# Side-chain replacements in a minibinder for a bacterial ACP S-malonyltransferase

The starting design was a 79-residue minibinder, modelled with its third strand and second helix against a bacterial ACP S-malonyltransferase. All structures and binding outcomes described here were computed, and none was tested by experiment.

Target sequence: MEKPHSPRIFKLLIDHNIEGWAVRLWDTIVSEDWLELYPLEMLMFIDVGLEDTANDREVWRFAQANEMILLTSNRNMDGEDSLETTLRQENTLTSLPVLTIALIERLEEREFRERCAERLMEIILYIEKYLGVARLYIP

Starting design: MDYFAKADEEERTLTVYPLDGGPQLIYIIPSDLSDEMFEKIMEFLEEYSDGGIMSDEQLDFLLKFMEELEEEEAKSLNN

Backbone model:
């Protein structure tokens, strides 16, 4: 059985904890006309039926199974179901990367949002280059 | 668990290979750091430039160290 091809429209899954900040980033992506070049969907947990209480392993697995790129500020290493533990145990050479914004509050700065948007769109355009990367820090 | 770890300064990557034969992990180092902060990360990783053994604890330390450097840099820009 052949593996699915990369989706024609890329899907970015937004970690629940950063939904408000992600809207600020999306507004920048739209205002700078990136979507005219590279189709992208931004999906919140409610859009895909994930519970807000889903643990990191469940979220990561969901993203991988649905060919979604997870955007988060979560650097948690504590616990068997933490994101970092999940990555160390389950990431493969074909996994989509987790995009991590370490200091999420900096998205209130225009230049920071613009750098994040540019980097995110570059990663999406060249996603084949980043397959297997467990964690990719942006901007 | 222990990994064979190899750092590549030019590519800004750390690749770790689990010694138990599991799949490799690639971490791409933050690009939005000053040269000074990036150099501190590379000084930590220098012993892995030709490959070396890294423990879970050393990997944990690196990831926390990078977070601390990012926080320090953010403070200098916004304070």
């Amino acid at each position: 059985m052949e593996k699915p091809h990369s989706p024609r429209i890329f899907k970015l899954l937004i970690d629940h904890n950063i939904e408000g900040w992600a809207v600020r980033l999306w507004d920048t992506i739209v205002s700078e006309d990136w979507l005219e070049l590279y189709p992208l969907e931004m999906l919140m947990f409610i859009d895909v039926g994930l519970e807000d209480t889903a643990n990191d392993r469940e979220v990561w697995r969901f993203a991988q199974a649905n060919e979604m790129i997870l955007l988060t500020s979560n650097r948690n290493m504590d616990g068997e179901d933490s994101l970092e533990t999940t990555l160390r145990q389950e990431n493969t050479l074909t996994s989509l990367p987790v995009l991590t914004i370490a200091l999420i509050e900096r998205l209130e700065e225009r230049e920071f949002r613009e750098r994040c948007a540019e980097r995110l769109m570059e990663i999406i355009l060249y996603i084949e280059k980043y397959l297997g990367v467990a964690r990719l820090y942006i901007p | 668990m222990d990994y064979f770890a190899k750092a590549d300064e030019e590519e800004r990557t750390l690749t770790v290979y689990p010694l138990d034969g599991g799949p490799q992990l690639i971490y791409i180092i933050p690009s939005d750091l000053s040269d000074e902060m990036f150099e501190k990360i590379m000084e930590f990783l220098e012993e892995y430039s030709d490959g070396g053994i890294m423990s879970d604890e050393q990997l944990d330390f690196l990831l926390k160290f990078m977070e601390e450097l990012e926080e320090e840099e953010a403070k200098s820009l916004n304070n």

The binder's strand formed backbone hydrogen bonds with target Ala134 and Arg135, while its Ile28 lay against target Tyr130, Val133 and Leu136. Its helix ran past target Met77 and offered acidic side chains to target Arg88 and Arg75. In a binder loop, Asp32 formed salt bridges with target Arg106 and Arg115.

Each variant was made from, and compared with, the best design up to that point, called the working design. Residues belong to the binder unless marked as the target's.

## Variant 1

Ile28Met + Leu59Asp made the design far less likely to bind, by the model, and left no reliable placement on the target. Ile28 had filled a hydrophobic patch beside the paired strands, and Leu59 had rested on target Arg88. A more flexible side chain in the patch or the loss of nonpolar surface on the helix could have been responsible.

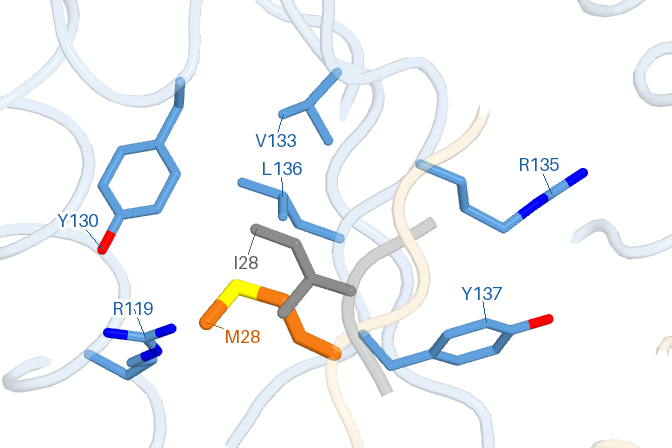
Ile28Met near target Tyr130, Val133 and Leu136, with the old side chain gray, the new one orange and target residues blue. These views use one predicted model apiece and draw its polar contacts as dashes; the description keeps to bonds found in a majority of the models.

## Variant 2

Leu25Val + Leu63Ile + Asn78His was strongly disfavored by the calculation. No dependable arrangement of the complex emerged. Leu25 had touched target Arg88, Asn91 and Ala134, and Leu63 target Met77 and Glu84, whereas Asn78 had no lasting partner. Valine and isoleucine branch nearer the backbone than leucine and may have fitted these surfaces poorly.

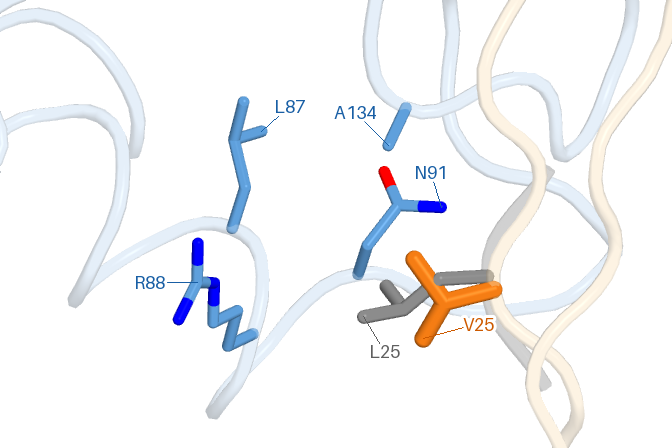
Leu25Val, laid onto the earlier design's pose, near target Leu87, Arg88, Asn91 and Ala134.

## Variant 3

Ile26Ser was predicted to bind more tightly and became the working design. This strand position lost its contact with target Val133 but kept its backbone hydrogen bond to target Ala134, and Ile28 gained one to target Tyr137. The smaller side chain may have let the strands pair more fully.

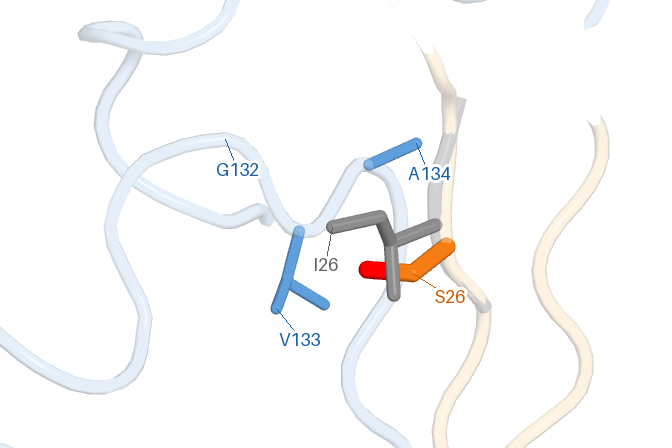
Ile26Ser beside target Gly132, Val133 and Ala134.

## Variant 4

With Asp20Lys + Glu71Lys the modelled interface improved, and both replacements were carried forward. Loop position 20 had no persistent partner before or after, and helix position 71 still only grazed target Leu103. Asp32 gained packing against target Arg115, but the contacts offered no clear explanation.

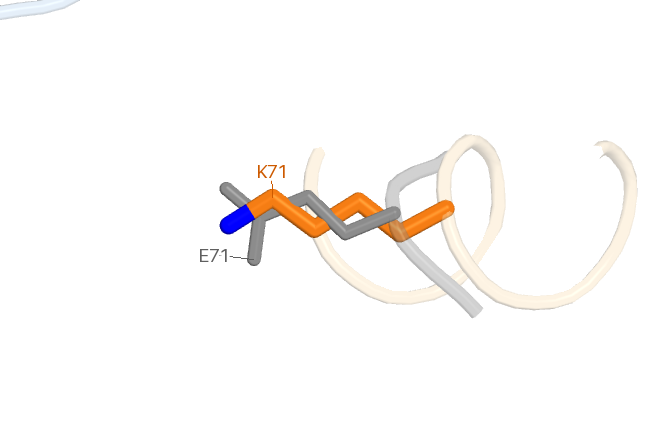
Glu71Lys, with no target residue close enough to be drawn.

## Variant 5

Glu67Gln was predicted to bind more weakly. Glutamine still lay against target Arg75, but Leu25 lost contact with target Ala134, and Ser31 lost a backbone hydrogen bond to target Pro139. Because the replacement preserved size and removed charge, it suggested that an acid was preferred beside this arginine.

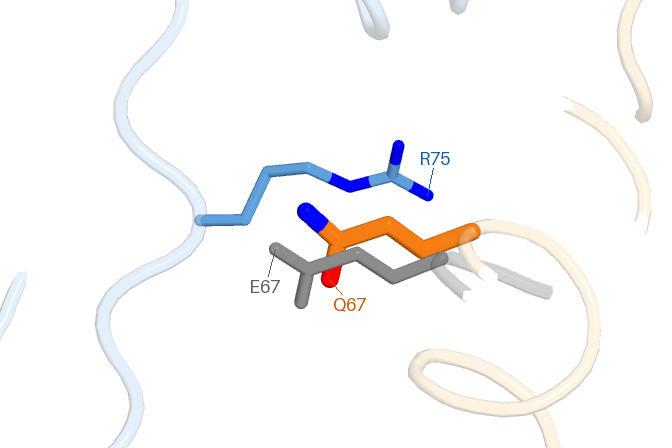
Glu67Gln beside target Arg75.

## Variant 6

Asp60Gly + Leu77Asp was predicted to be very harmful. Glycine gave up the salt bridge to target Arg88 and most of the contact with target Met77, and it also tends to destabilize helices. At the binder's own position 77, aspartate turned a packing contact with target Arg106 into a salt bridge, which evidently did not rescue the variant.

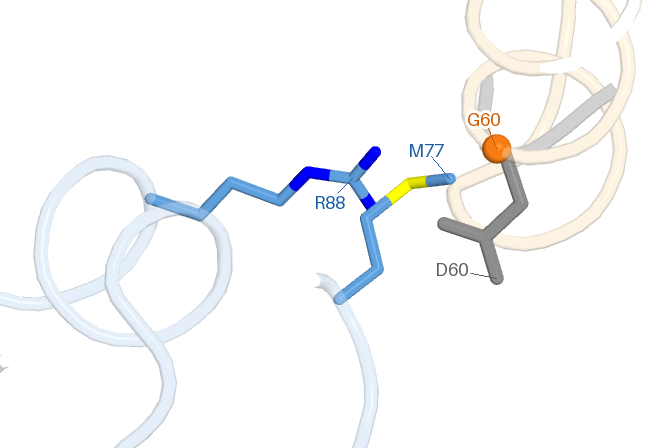
Asp60Gly near target Met77 and Arg88.

## Variant 7

Under Leu63Phe + Glu67Asn the modelled interface deteriorated. Phe63 kept the leucine's contact with target Met77 but not with target Glu84, while Asn67 hydrogen-bonded to target Arg75. As in variant 5, the missing charge at position 67 was a plausible cause, although the phenylalanine's share could not be separated.

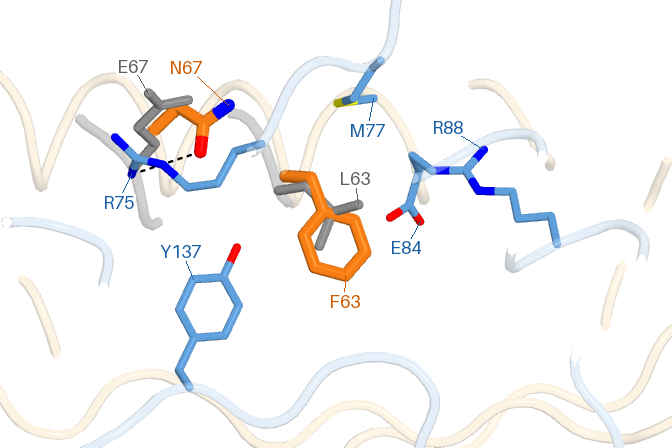
Leu63Phe + Glu67Asn among target Arg75, Met77 and Glu84.

## Variant 8

Pro30Ile + Glu70Lys was predicted to bind much more weakly. Ile30 still met target Tyr137, but Lys70 lost the salt bridge to target Arg75 and kept only the contact with target Leu103. The binder shifted, drawing Leu25 away from target Arg88 and Asn91. Charge repulsion near the arginine or a loop loosened by losing proline may have contributed.

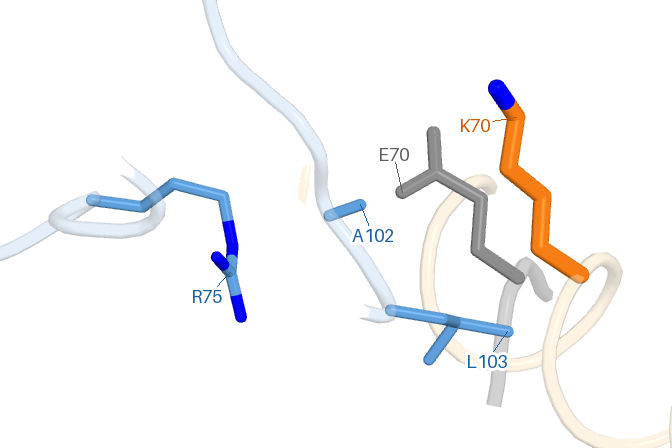
Glu70Lys near target Arg75, Ala102 and Leu103.

## Variant 9

Asp56Glu + Leu63Phe + Glu70Ile was favored by the calculation and became the working design. Glu56 preserved the salt bridge to target Arg88, while Phe63 made only glancing contacts. Ile70 gave up the bridge to target Arg75 but stayed against target Leu103, a natural partner for a hydrophobic side chain. Glu67 now bridged to that arginine, and Lys71 settled against the same leucine. This division of roles may have outweighed small losses along the strand, though no single replacement could be credited.

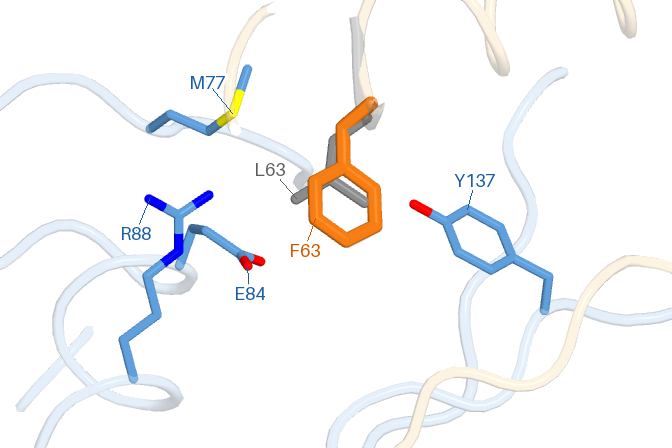
Leu63Phe near target Met77, Glu84, Arg88 and Tyr137.

## Variant 10

Pro23Thr + Leu25Arg was far less likely to bind, by the model. Thr23 touched target Asn91 more fully than proline had. Arg25 formed a salt bridge with target Glu84 but brought its positive charge close to target Arg88, against which the leucine had rested. Ile28 also lost contact with target Tyr130 and Val133, suggesting that the disturbance spread along the strand.

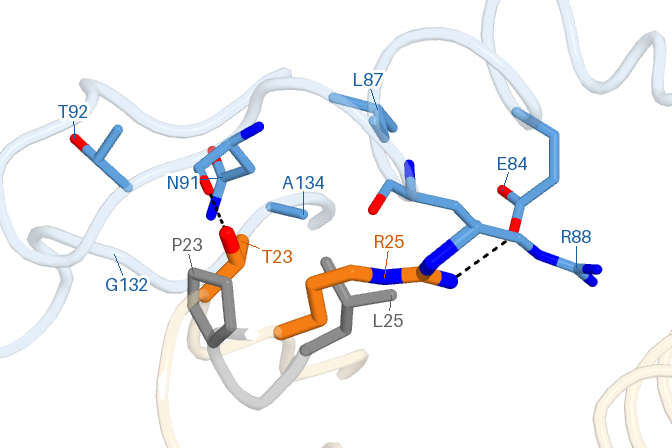
Leu25Arg + Pro23Thr near target Glu84, Leu87, Arg88 and Asn91.

## Variant 11

Lys64Gln + Glu67Leu + Ile70Val was heavily disfavored by the calculation, which could not place the binder with confidence. The original helix residues had met target Met77, Arg75 and Leu103, respectively. Leucine could not sustain the salt bridge at position 67, which fitted the earlier results there, but the other replacements may also have mattered.

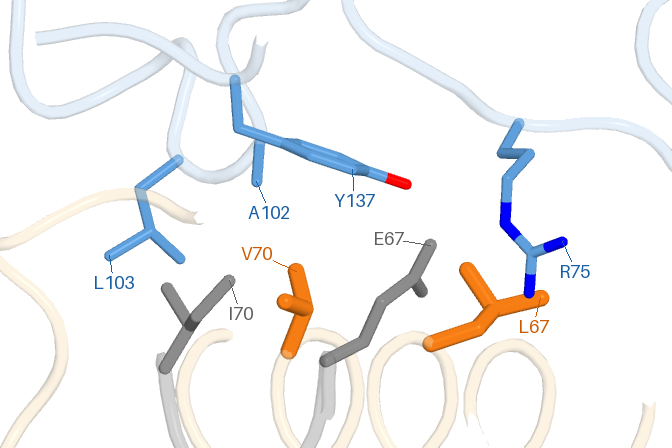
Glu67Leu + Ile70Val near target Arg75, Ala102, Leu103 and Tyr137.

## Variant 12

For Tyr3Leu + Gln24Ile + Pro30Ala, much weaker binding was predicted. Ile24 gained backbone hydrogen bonds to target Gly132 and Ala134 and touched target Val133. However, position 3 lost its faint contact with target Arg88, Leu25 left target Asn91, and Ala30 no longer reached target Tyr137. The proline ring may have supplied packing and rigidity that alanine could not.

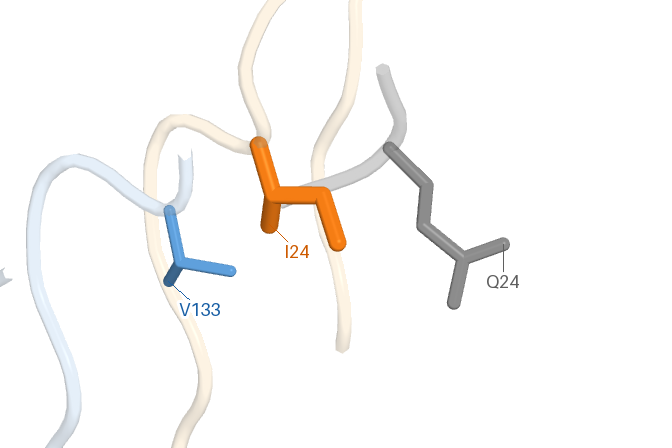
Gln24Ile beside target Val133, with the old binder laid onto the new pose.

## Variant 13

With Glu56Tyr + Ala74Tyr the modelled interface deteriorated sharply. Tyr56 traded the salt bridge with target Arg88 for a hydrogen bond and packing, and Tyr74 added target Leu103 to its contact with target Arg106. Meanwhile Asp60 lost contact with target Met77, and Lys71 with target Leu103. The lost charge or the bulky rings may have unseated the helix.

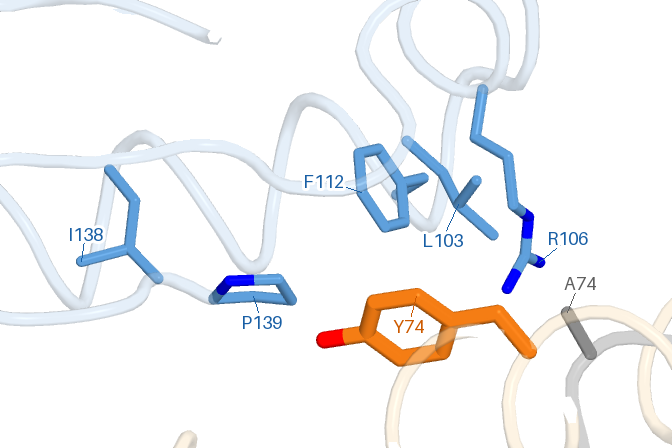
Ala74Tyr near target Leu103, Arg106 and Phe112.

## Variant 14

Gln24Val + Ile28Phe + Leu59Ile was predicted to be severely harmful. Val24 remained marginal, and Ile59 only brushed target Arg88, where leucine had fitted closely. Phe28 lost the hydrophobic patch and the backbone hydrogen bonds to target Arg135 and Tyr137, while Ser26 lost its bond to target Ala134. The ring was perhaps too large to let the strands pair.

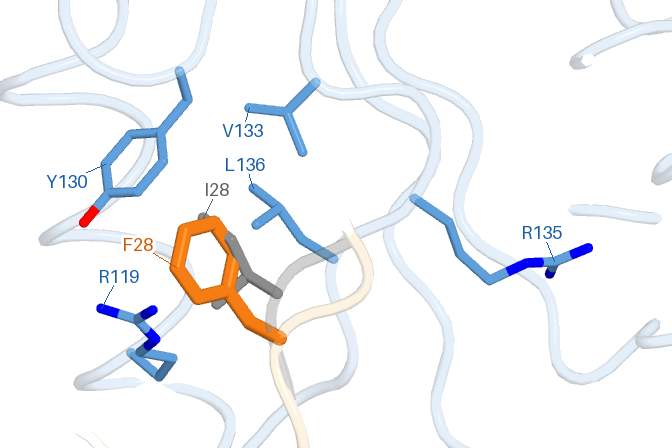
Ile28Phe near target Tyr130, Val133, Arg135 and Leu136.

## Variant 15

Asp32Asn + Phe63His + Lys64Tyr left the design much less likely to bind, by the model. His63 sat more closely against target Met77 and Glu84, but Tyr64 lost the lysine's contact with that methionine. Neutral Asn32 could not keep the loop's salt bridge to target Arg115. These two losses may have outweighed the histidine's gain.

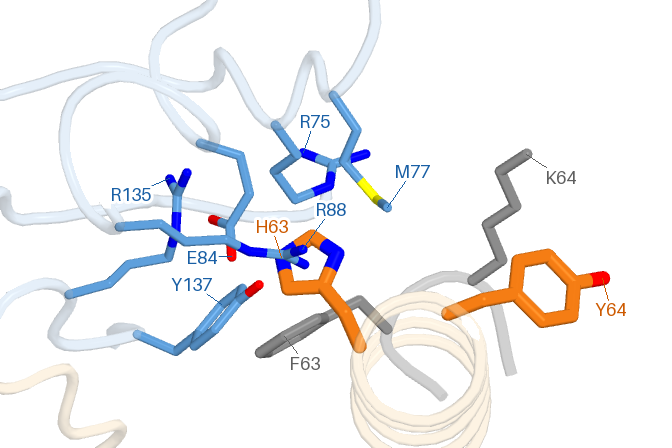
Phe63His + Lys64Tyr near target Arg75, Met77 and Glu84.

## Variant 16

Pro30Asn + Met66Ile was predicted to bind far more weakly. Both original residues, one in the loop and one in the helix, had lain against target Tyr137. Asn30 only skimmed it and Ile66 had no stable contact, so the tyrosine probably lost nonpolar cover from both.

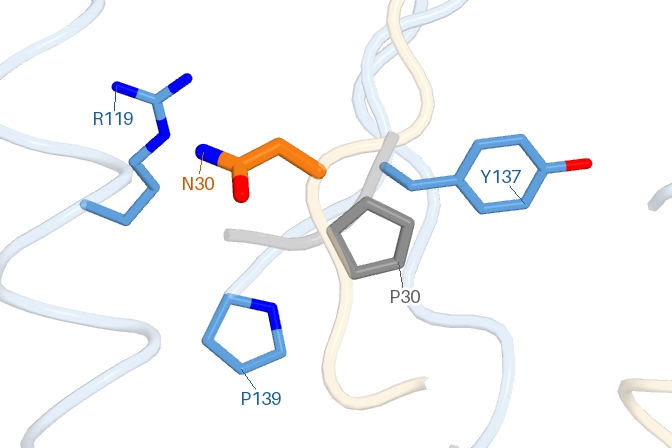
Pro30Asn near target Arg119, Tyr137 and Pro139.

## The final design and the target's preferences

The best design overall was variant 9, carrying Asp20Lys + Ile26Ser + Asp56Glu + Leu63Phe + Glu70Ile + Glu71Lys. Its interface was modelled with confidence, and it was predicted to bind far more tightly than the starting design.

Final design: MDYFAKADEEERTLTVYPLKGGPQLSYIIPSDLSDEMFEKIMEFLEEYSDGGIMSEEQLDFLFKFMEELIKEEAKSLNN

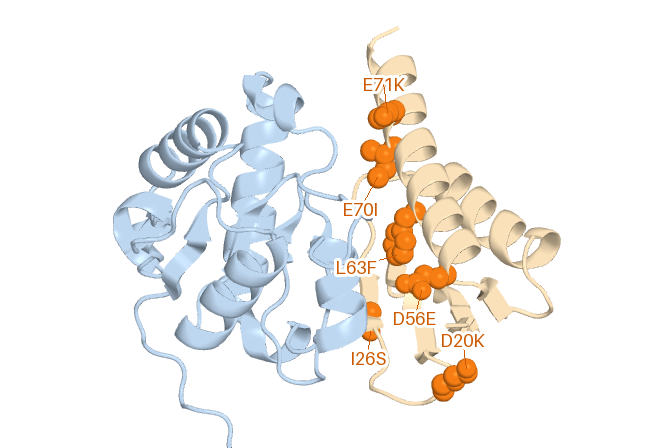
The final complex, with the target pale blue, the binder pale orange and side chains that differ from the start shown as orange spheres.

Only Ile26Ser and Glu67Gln were tried alone, so most preferences were inferred from combinations. The predictions favored a strand paired with target Ala134, Arg135 and Tyr137, with a small serine at position 26, isoleucine at 28 for the hydrophobic patch and Tyr27 hydrogen-bonded to target Glu84. They favored acids facing the target's arginines: position 32 for Arg115, positions 56 and 60 for Arg88, and position 67 for Arg75. Packing came from Leu25 and Leu59 at target Arg88, Pro30 and Met66 at target Tyr137, Lys64 at target Met77, and Ile70 at target Leu103.

The changes to avoid, on these predictions, were neutralizing those four acids, placing positive charge at 25 or 70, adding bulk at 28 or 74, and replacing Pro30. New contacts at one position repeatedly failed to rescue variants that had lost established ones elsewhere.